Q: What surface of the target does the binder cover?

A: It covers a largely greasy patch made of one exposed strand and parts of several helices, with charged residues scattered among the oily ones. The target is the Replication initiator A domain protein from *Streptobacillus moniliformis*, and the binder is a 94-residue minibinder.

Target sequence: MSLKFKISDISYQSFLVIPKDLIYDKQFKELSLEAKLMYGMLLDRLQISLKNNWIDKSGNIYLIYSINEIMCLFHIGKNSAIKILKELEYYQLLEKERRGLGKPNLLYLKKIDFSK

Starting binder sequence: SEEEEEEELMKKLAKKAPFVTDSGPDGELGKNYFLLDMSGFSEEEKQQIFSLALKKVKVFKKKMKKKGKKLSKKQLEPLFVLVLNLLARKKKKQ

Predicted structure:
């Protein structure tokens, strides 16, 4: 079961980390390298979410990243940024929560289950 | 220059098999993750390193294809992790 990150999960994230399963596990074989890297960068960004107190009522840490910020982060076009985010959603590594008109979407990074 | 640094890095990468970066002392974290010490970099600095790393891997892939060598995803992705680590360490020393 894919879980969202909690505050306690962040206490050991002083490094940029890339889950080894993203690279070696067959379930992620077709996930693009760009998407694998975006996952790692979003993990690192959770420290900023903690500073901004971007935490929902259940204690899940969320991100606010615009398409423009992602385009700048990876130096890529808009269509590429959208494609990468859709890849992450398809692989259940990211969940978007729409909040209605005039409010930015929330991004929830999802944990990888290493139990195999 | 940037082009000189790029070429030197590609020479180093051409001689190395896929590898794992430093696991660190945390145990469980190191078992499941590549650990890249990019702490202390601004968002803009991380962006520059990522963009450059993707570019270097793309150039390296073209060079190997030109020599008739094919690199699998299993070889390219750890190589990209190495490139990130090397670029981050180099930038910290500057």
């Amino acid at each position: 079961m894919s879980l969202k990150f909690k505050i306690s999960d962040i206490s050991y994230q002083s490094f940029l980390v890339i889950p080894k399963d993203l690279i070696y596990d067959k379930q992620f074989k077709e996930l693009s390298l760009e998407a694998k890297l975006m996952y790692g960068m979003l993990l690192d960004r959770l420290q900023i979410s903690l500073k901004n107190n971007w935490i929902d009522k259940s204690g899940n840490i969320y991100l606010i990243y615009s398409i423009n910020e992602i385009m700048c982060l990876f130096h890529i076009g808009k269509n590429s940024a959208i494609k990468i985010l859709k890849e992450l959603e398809y692989y259940q590594l990211l969940e978007k929560e729409r909040r209605g008109l005039g409010k930015p979407n929330l991004l929830y990074l999802k944990k990888i289950d290493f139990s195999k | 220059s940037e082009e000189e640094e790029e070429e030197e890095l590609m020479k180093k990468l051409a001689k190395k098999a896929p590898f794992v970066t430093d696991s660190g002392p945390d145990g469980e974290l190191g078992k499941n993750y590549f650990l890249l010490d990019m702490s202390g970099f601004s968002e803009e600095e991380k962006q520059q390193i990522f963009s450059l790393a993707l570019k270097k891997v793309k150039v390296f892939k073209k060079k190997m294809k030109k020599k008739g060598k094919k690199l699998s995803k299993k070889q390219l992705e750890p190589l990209f992790v190495l490139v990130l680590n090397l670029l981050a360490r180099k930038k910290k020393k500057q």

The target's strand is F15 to P19. The binder's strand 1, from Y33 to D37, pairs with it through backbone hydrogen bonds. The binder's helix 3 meets target residues such as L37, M41 and D44, while its helix 4 reaches I23, L33 and K36. The starting design is the first reference, and each mutant is compared with the reference of the moment. Nobody has made or tested any of these binders: the structures and the binding effects alike are computed.

### D37S

Q: Pick the right word for the D37S mutant's predicted binding: stronger or weaker?

A: Weaker, so the reference stays. In the reference, binder D37 on strand 1 packs against the target's F15. With serine there, the model finds no reliable placement for the residue. Serine is smaller and uncharged, and losing the acid's negative charge may be what hurts, though no target partner for that charge is seen.

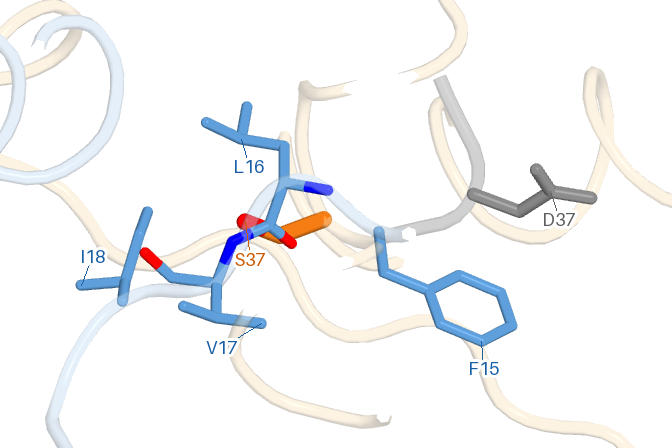
Close-up of D37S laid onto the earlier design's pose, with the old side chain gray, the new one orange and the target's F15, L16, V17 and I18 blue. Each close-up shows one of several predicted models, with close polar atoms joined by dashes; only those that persist from model to model count as bonds in the text.

### F34L/D37M/L54A

Q: Does F34L/D37M/L54A sacrifice predicted binding strength?

A: Yes, strength is sacrificed, and the reference is kept. Binder F34 packs on the target's I18, K20, I23 and Y24, D37 touches F15, and L54 on helix 3 packs on L33, E34 and L37. None of the three replacements is placed with confidence. Two of the changes shrink greasy side chains, which probably costs packing, but the trial cannot say which change matters most.

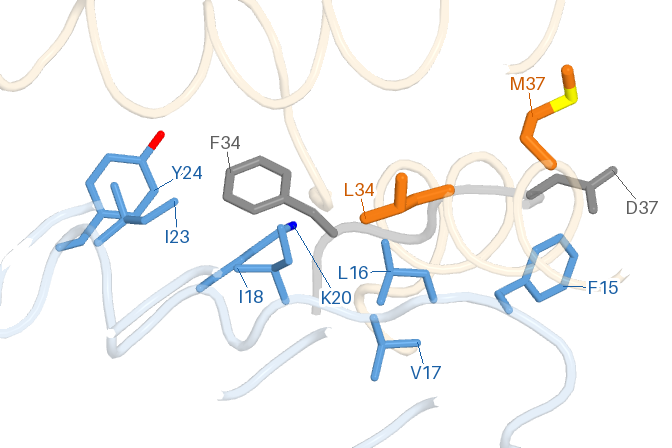
Close-up of F34L and D37M laid onto the earlier design's pose, with the target's F15, L16, V17, I18, K20, I23 and Y24.

### L36D

Q: Tighter or looser predicted binding after L36D?

A: Looser; the reference does not change. Binder L36, in the middle of strand 1, pairs with the target's L16 through the backbone and rests its side chain on L16 and I18. The aspartate has no dependable pose. A likely reason is that a charged side chain is a poor match for two greasy neighbors.

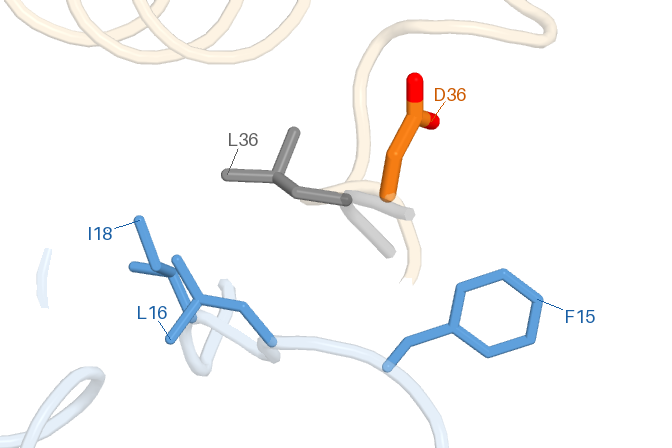
Close-up of L36D laid onto the earlier design's pose, with the target's F15, L16 and I18.

### L36V

Q: Does L36V leave predicted binding intact?

A: Yes, and it improves it, so this mutant becomes the reference. Valine keeps the backbone pairing with the target's L16 but gives up leucine's side-chain packing on L16 and I18. Elsewhere, binder F50 now meets L73, and S51 and K73 gain hydrogen bonds to the backbone of L73 and L31. Valine is still greasy but smaller, which may let the neighbors settle better.

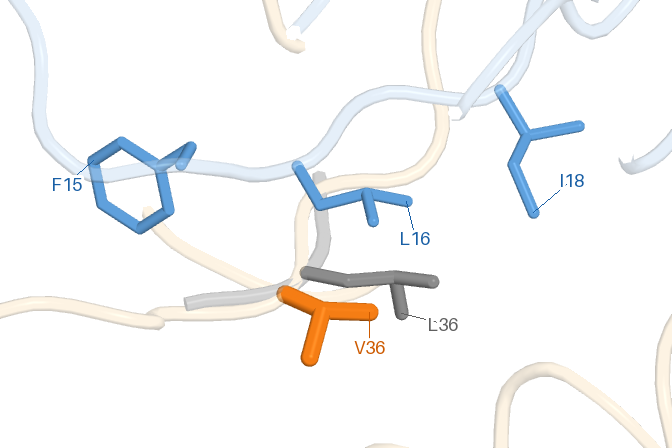
Close-up of L36V with the target's F15, L16 and I18.

### V36A

Q: Pick the right word for the V36A mutant's predicted binding: stronger or weaker?

A: Weaker, by a wide margin, and V36 stays in the reference. The valine's recorded contact is its backbone pairing with the target's L16; with alanine, even that is no longer modelled confidently. Alanine is probably too small to hold this spot on the strand.

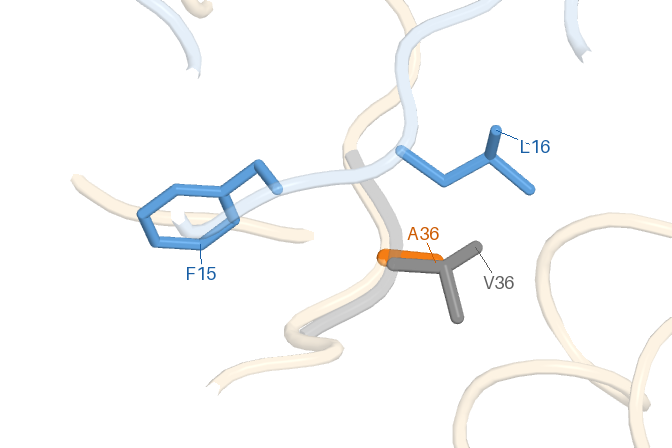
Close-up of V36A with the target's F15 and L16.

### D37N

Q: Does D37N sacrifice predicted binding strength?

A: Yes, strength is sacrificed, and D37 remains. Asparagine is nearly the same size as aspartate and still packs on the target's F15, but it carries no charge. Binder P25 loses its own contact with F15, and F50 and S51 lose theirs with L73, while L54 gains E34. The missing charge is again a possible cause; the contacts at this position do not settle it.

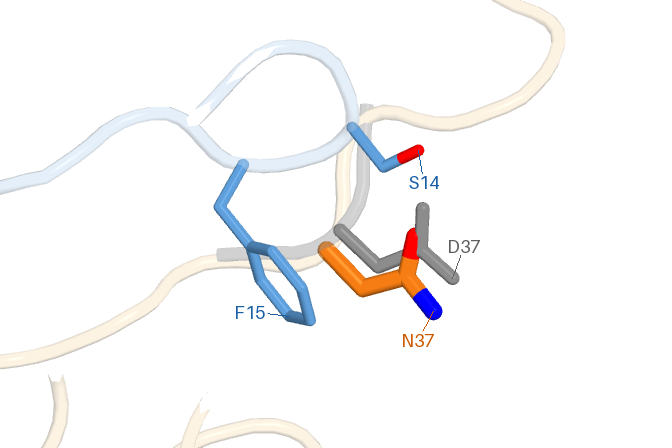
Close-up of D37N with the target's S14 and F15.

### F34K

Q: Tighter or looser predicted binding after F34K?

A: Much looser, so the reference keeps F34. That phenylalanine pairs with the target's I18 through the backbone and packs its ring on K20, I23 and Y24. The lysine cannot be placed with any certainty. It swaps a greasy ring for a positive charge near the target's own positive K20, a plausible source of the damage.

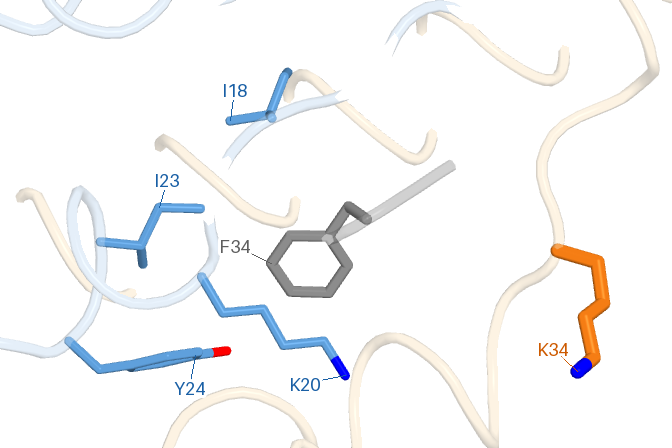
Close-up of F34K laid onto the earlier design's pose, with the target's I18, K20, I23 and Y24.

### M38F/K46L/F50W

Q: Does M38F/K46L/F50W leave predicted binding intact?

A: No, it impairs binding badly, and the reference stands. Before the changes, binder M38 packs on the target's L16, K46 forms a salt bridge with D44, and F50 packs on L37, M41, L73 and F74. Afterward, none of the three has a trustworthy pose. Leucine cannot replace lysine's charge, which likely contributes, but the blame cannot be divided here.

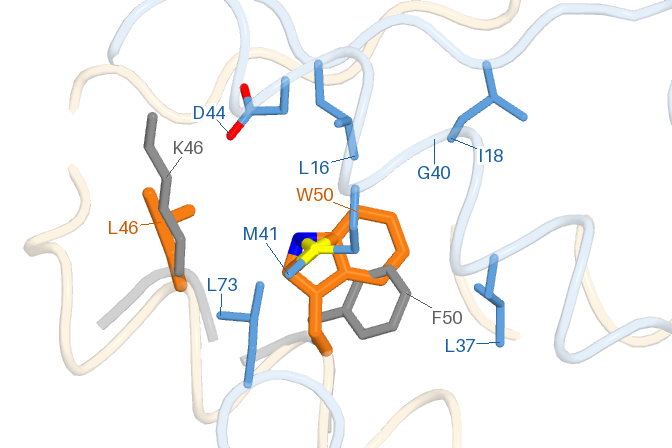
Close-up of F50W and K46L with the target's L16, I18, L37, G40, M41, D44 and L73.

### F50A

Q: Pick the right word for the F50A mutant's predicted binding: stronger or weaker?

A: Stronger, by a wide margin, and this mutant is the new reference. Alanine keeps only the target's L37 out of the four residues that F50 touches. Meanwhile, binder L54 and F80 both gain contact with L33, and T21 gains Y24. The big ring may simply be crowding helix 3, so that a small side chain lets the surroundings fit better.

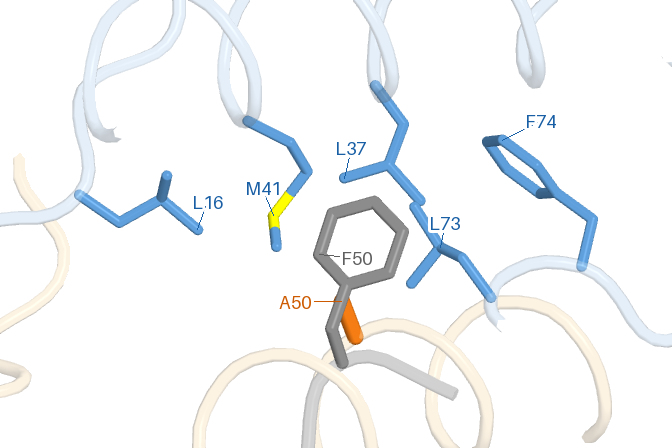
Close-up of F50A with the target's L16, L37, M41, L73 and F74.

### G30N/L35A/F80L

Q: Does G30N/L35A/F80L sacrifice predicted binding strength?

A: No, strength improves, and all three changes enter the reference. Binder N30 keeps the backbone hydrogen bond to the target's K20. A35 still packs on F15 but lets go of V17, and L80 on helix 4 holds L33 and L37 just as F80 does. D22 gains a salt bridge with K20, whose opposite charges may help. The individual contributions stay unknown.

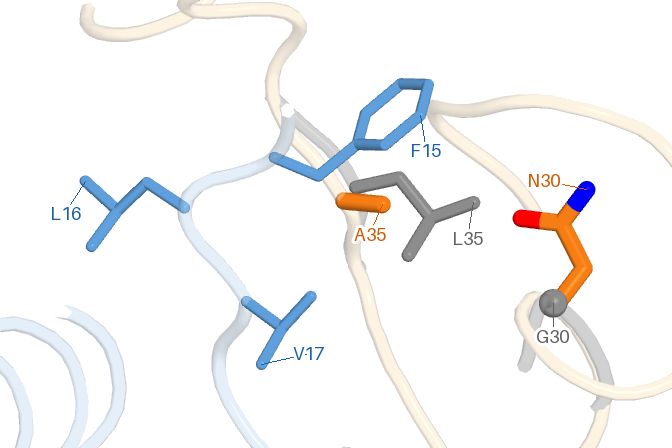
Close-up of L35A and G30N with the target's F15, L16 and V17.

### K46F

Q: Tighter or looser predicted binding after K46F?

A: Much looser; K46 stays in the reference. Phenylalanine actually touches more of the target, packing on L16, M41 and D44, but the lysine's salt bridge with D44 is gone. Losing that charge pairing is the likeliest explanation, and the added greasy contact does not make up for it.

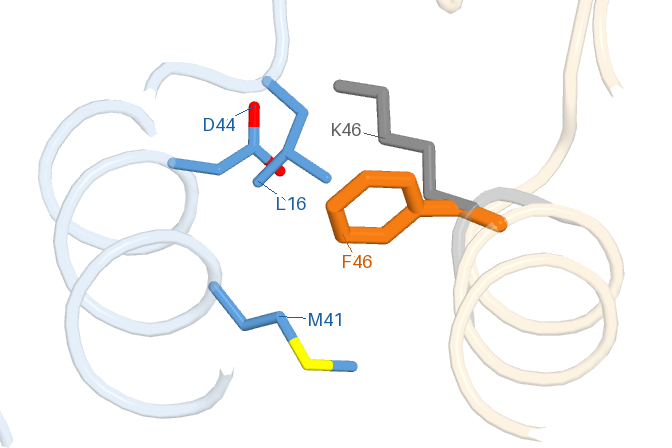
Close-up of K46F with the target's L16, M41 and D44.

### M38F

Q: Does M38F leave predicted binding intact?

A: Yes, essentially untouched, and the reference keeps M38. Both side chains pack on the target's L16, and both residues pair with S14 through the backbone. Since each is large and greasy, they are probably interchangeable here.

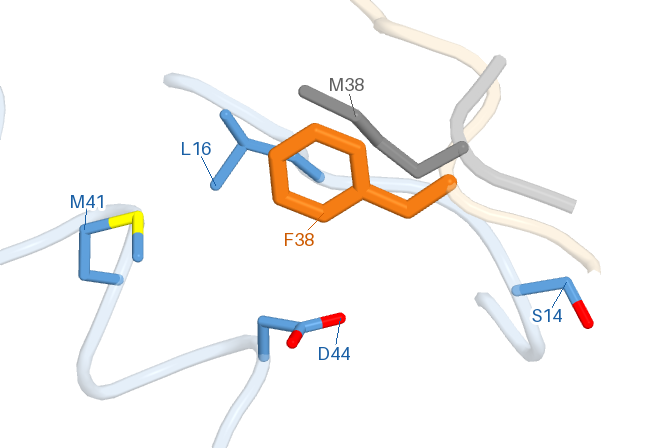
Close-up of M38F with the target's S14, L16, M41 and D44.

### M38Q/K58Y/L80P

Q: Pick the right word for the M38Q/K58Y/L80P mutant's predicted binding: stronger or weaker?

A: Weaker, by a wide margin, so the reference is unchanged. Binder Q38 keeps its contacts with the target's S14 and L16, and P80 keeps L33 and L37. Y58, however, loses the lysine's salt bridge with E34 and hardly meets it at all. That loss may hurt, as may a proline within helix 4, since proline tends to disrupt helices; the trial does not separate them.

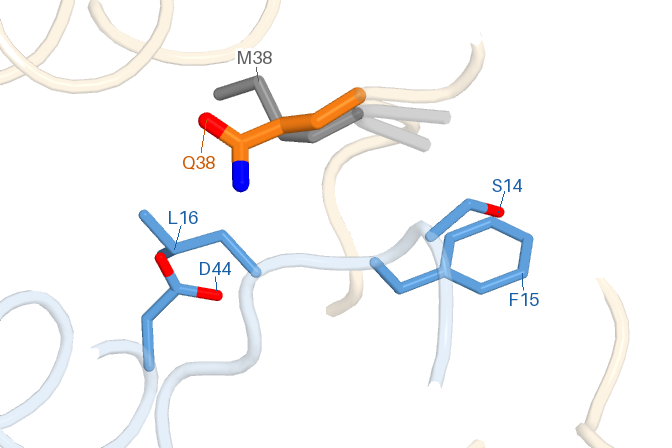
Close-up of M38Q with the target's S14, F15, L16 and D44.

### V36T/Q47E/K73R

Q: Does V36T/Q47E/K73R sacrifice predicted binding strength?

A: No, strength is preserved, but with no gain the reference stays. Binder T36 keeps the backbone pairing with the target's L16. E47 adds a salt bridge with R45, while R73 loses the lysine's hydrogen bond to the backbone of K29 and sits near the like-charged K36. These gains and losses may cancel out.

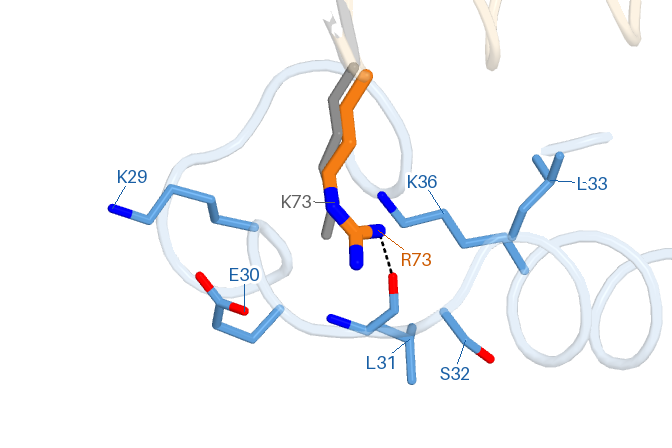
Close-up of K73R with the target's K29, E30, L31, S32, L33 and K36.

### N32Y

Q: Tighter or looser predicted binding after N32Y?

A: Looser, and N32 is retained. Tyrosine keeps both the backbone pairing with the target's K20 and the packing on F114. What disappears is the nearby salt bridge between binder D22 and K20. The bulkier ring may disturb that neighbor, though the contacts give only this hint.

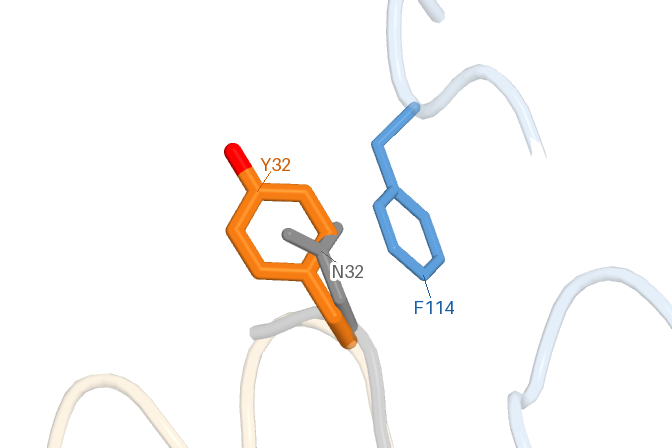
Close-up of N32Y with the target's F114.

### E43L/A50G/K58E

Q: Does E43L/A50G/K58E leave predicted binding intact?

A: No, it impairs binding badly, and the reference holds. Binder L43 packs on the target's R45 and I48, but G50 loses M41 and nearly all of L37, and E58 has no lasting contact. Putting a negative charge where K58 pairs with the target's negative E34 is a likely problem, although the three effects are not isolated.

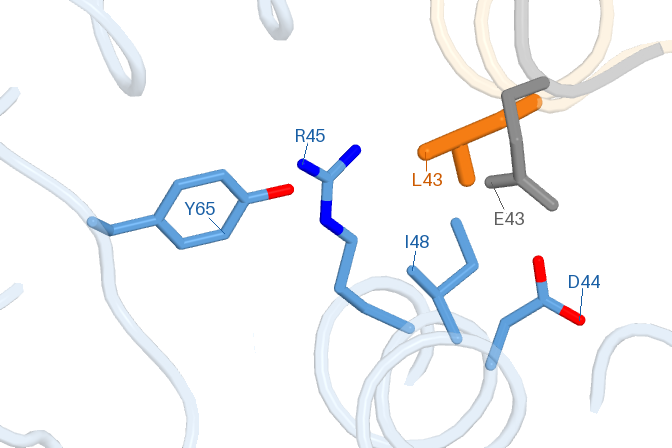
Close-up of E43L with the target's D44, R45, I48 and Y65.

The last reference is therefore the best design overall, and it is predicted to bind far more strongly than the start. It carries G30N/L35A/L36V/F50A/F80L.

Final binder sequence: SEEEEEEELMKKLAKKAPFVTDSGPDGELNKNYFAVDMSGFSEEEKQQIASLALKKVKVFKKKMKKKGKKLSKKQLEPLLVLVLNLLARKKKKQ

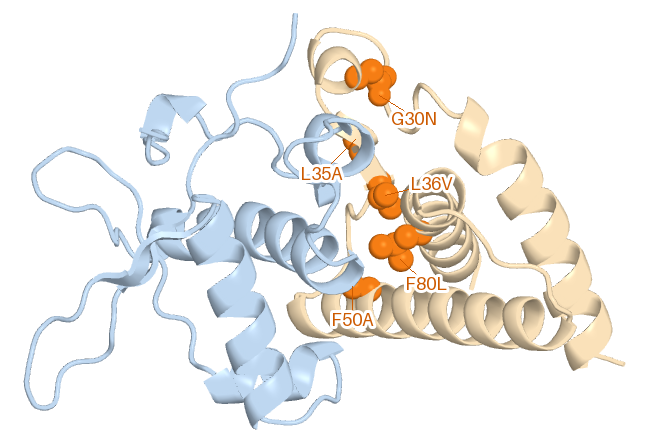
The whole final complex, with the target pale blue, the binder pale orange and the side chains that differ from the start as orange spheres.

### What this target wants from a binder

Q: Which positions carry the interface, and what does each need?

A: The predictions favor a binder strand that pairs with the target's F15 to P19. Position 34 should keep its aromatic ring, since lysine fares far worse and leucine appears only in a weaker combination. Position 36 suits valine: leucine is weaker, alanine and aspartate fail, and threonine is tolerated within a neutral set. Position 37 favors aspartate over every substitute tried, for reasons the contacts leave open.

On helix 3, position 50 wants a small side chain. Alanine is far better than phenylalanine, while tryptophan and glycine appear only in poor combinations. Position 46 needs lysine for the target's D44, and K58 is probably worth keeping opposite E34. A large greasy residue serves at 38, and leucine works at 80.

Q: What is best avoided?

A: The predictions advise against charge on the greasy strand contacts, loss of the lysine facing D44, and bulk at positions 32 and 50. Proline at 80 is suspect but unproven, because it is tried only alongside other changes. More contact is not always better, either: F50A gives up contacts of its own and gains predicted strength, while K46F adds some and loses it.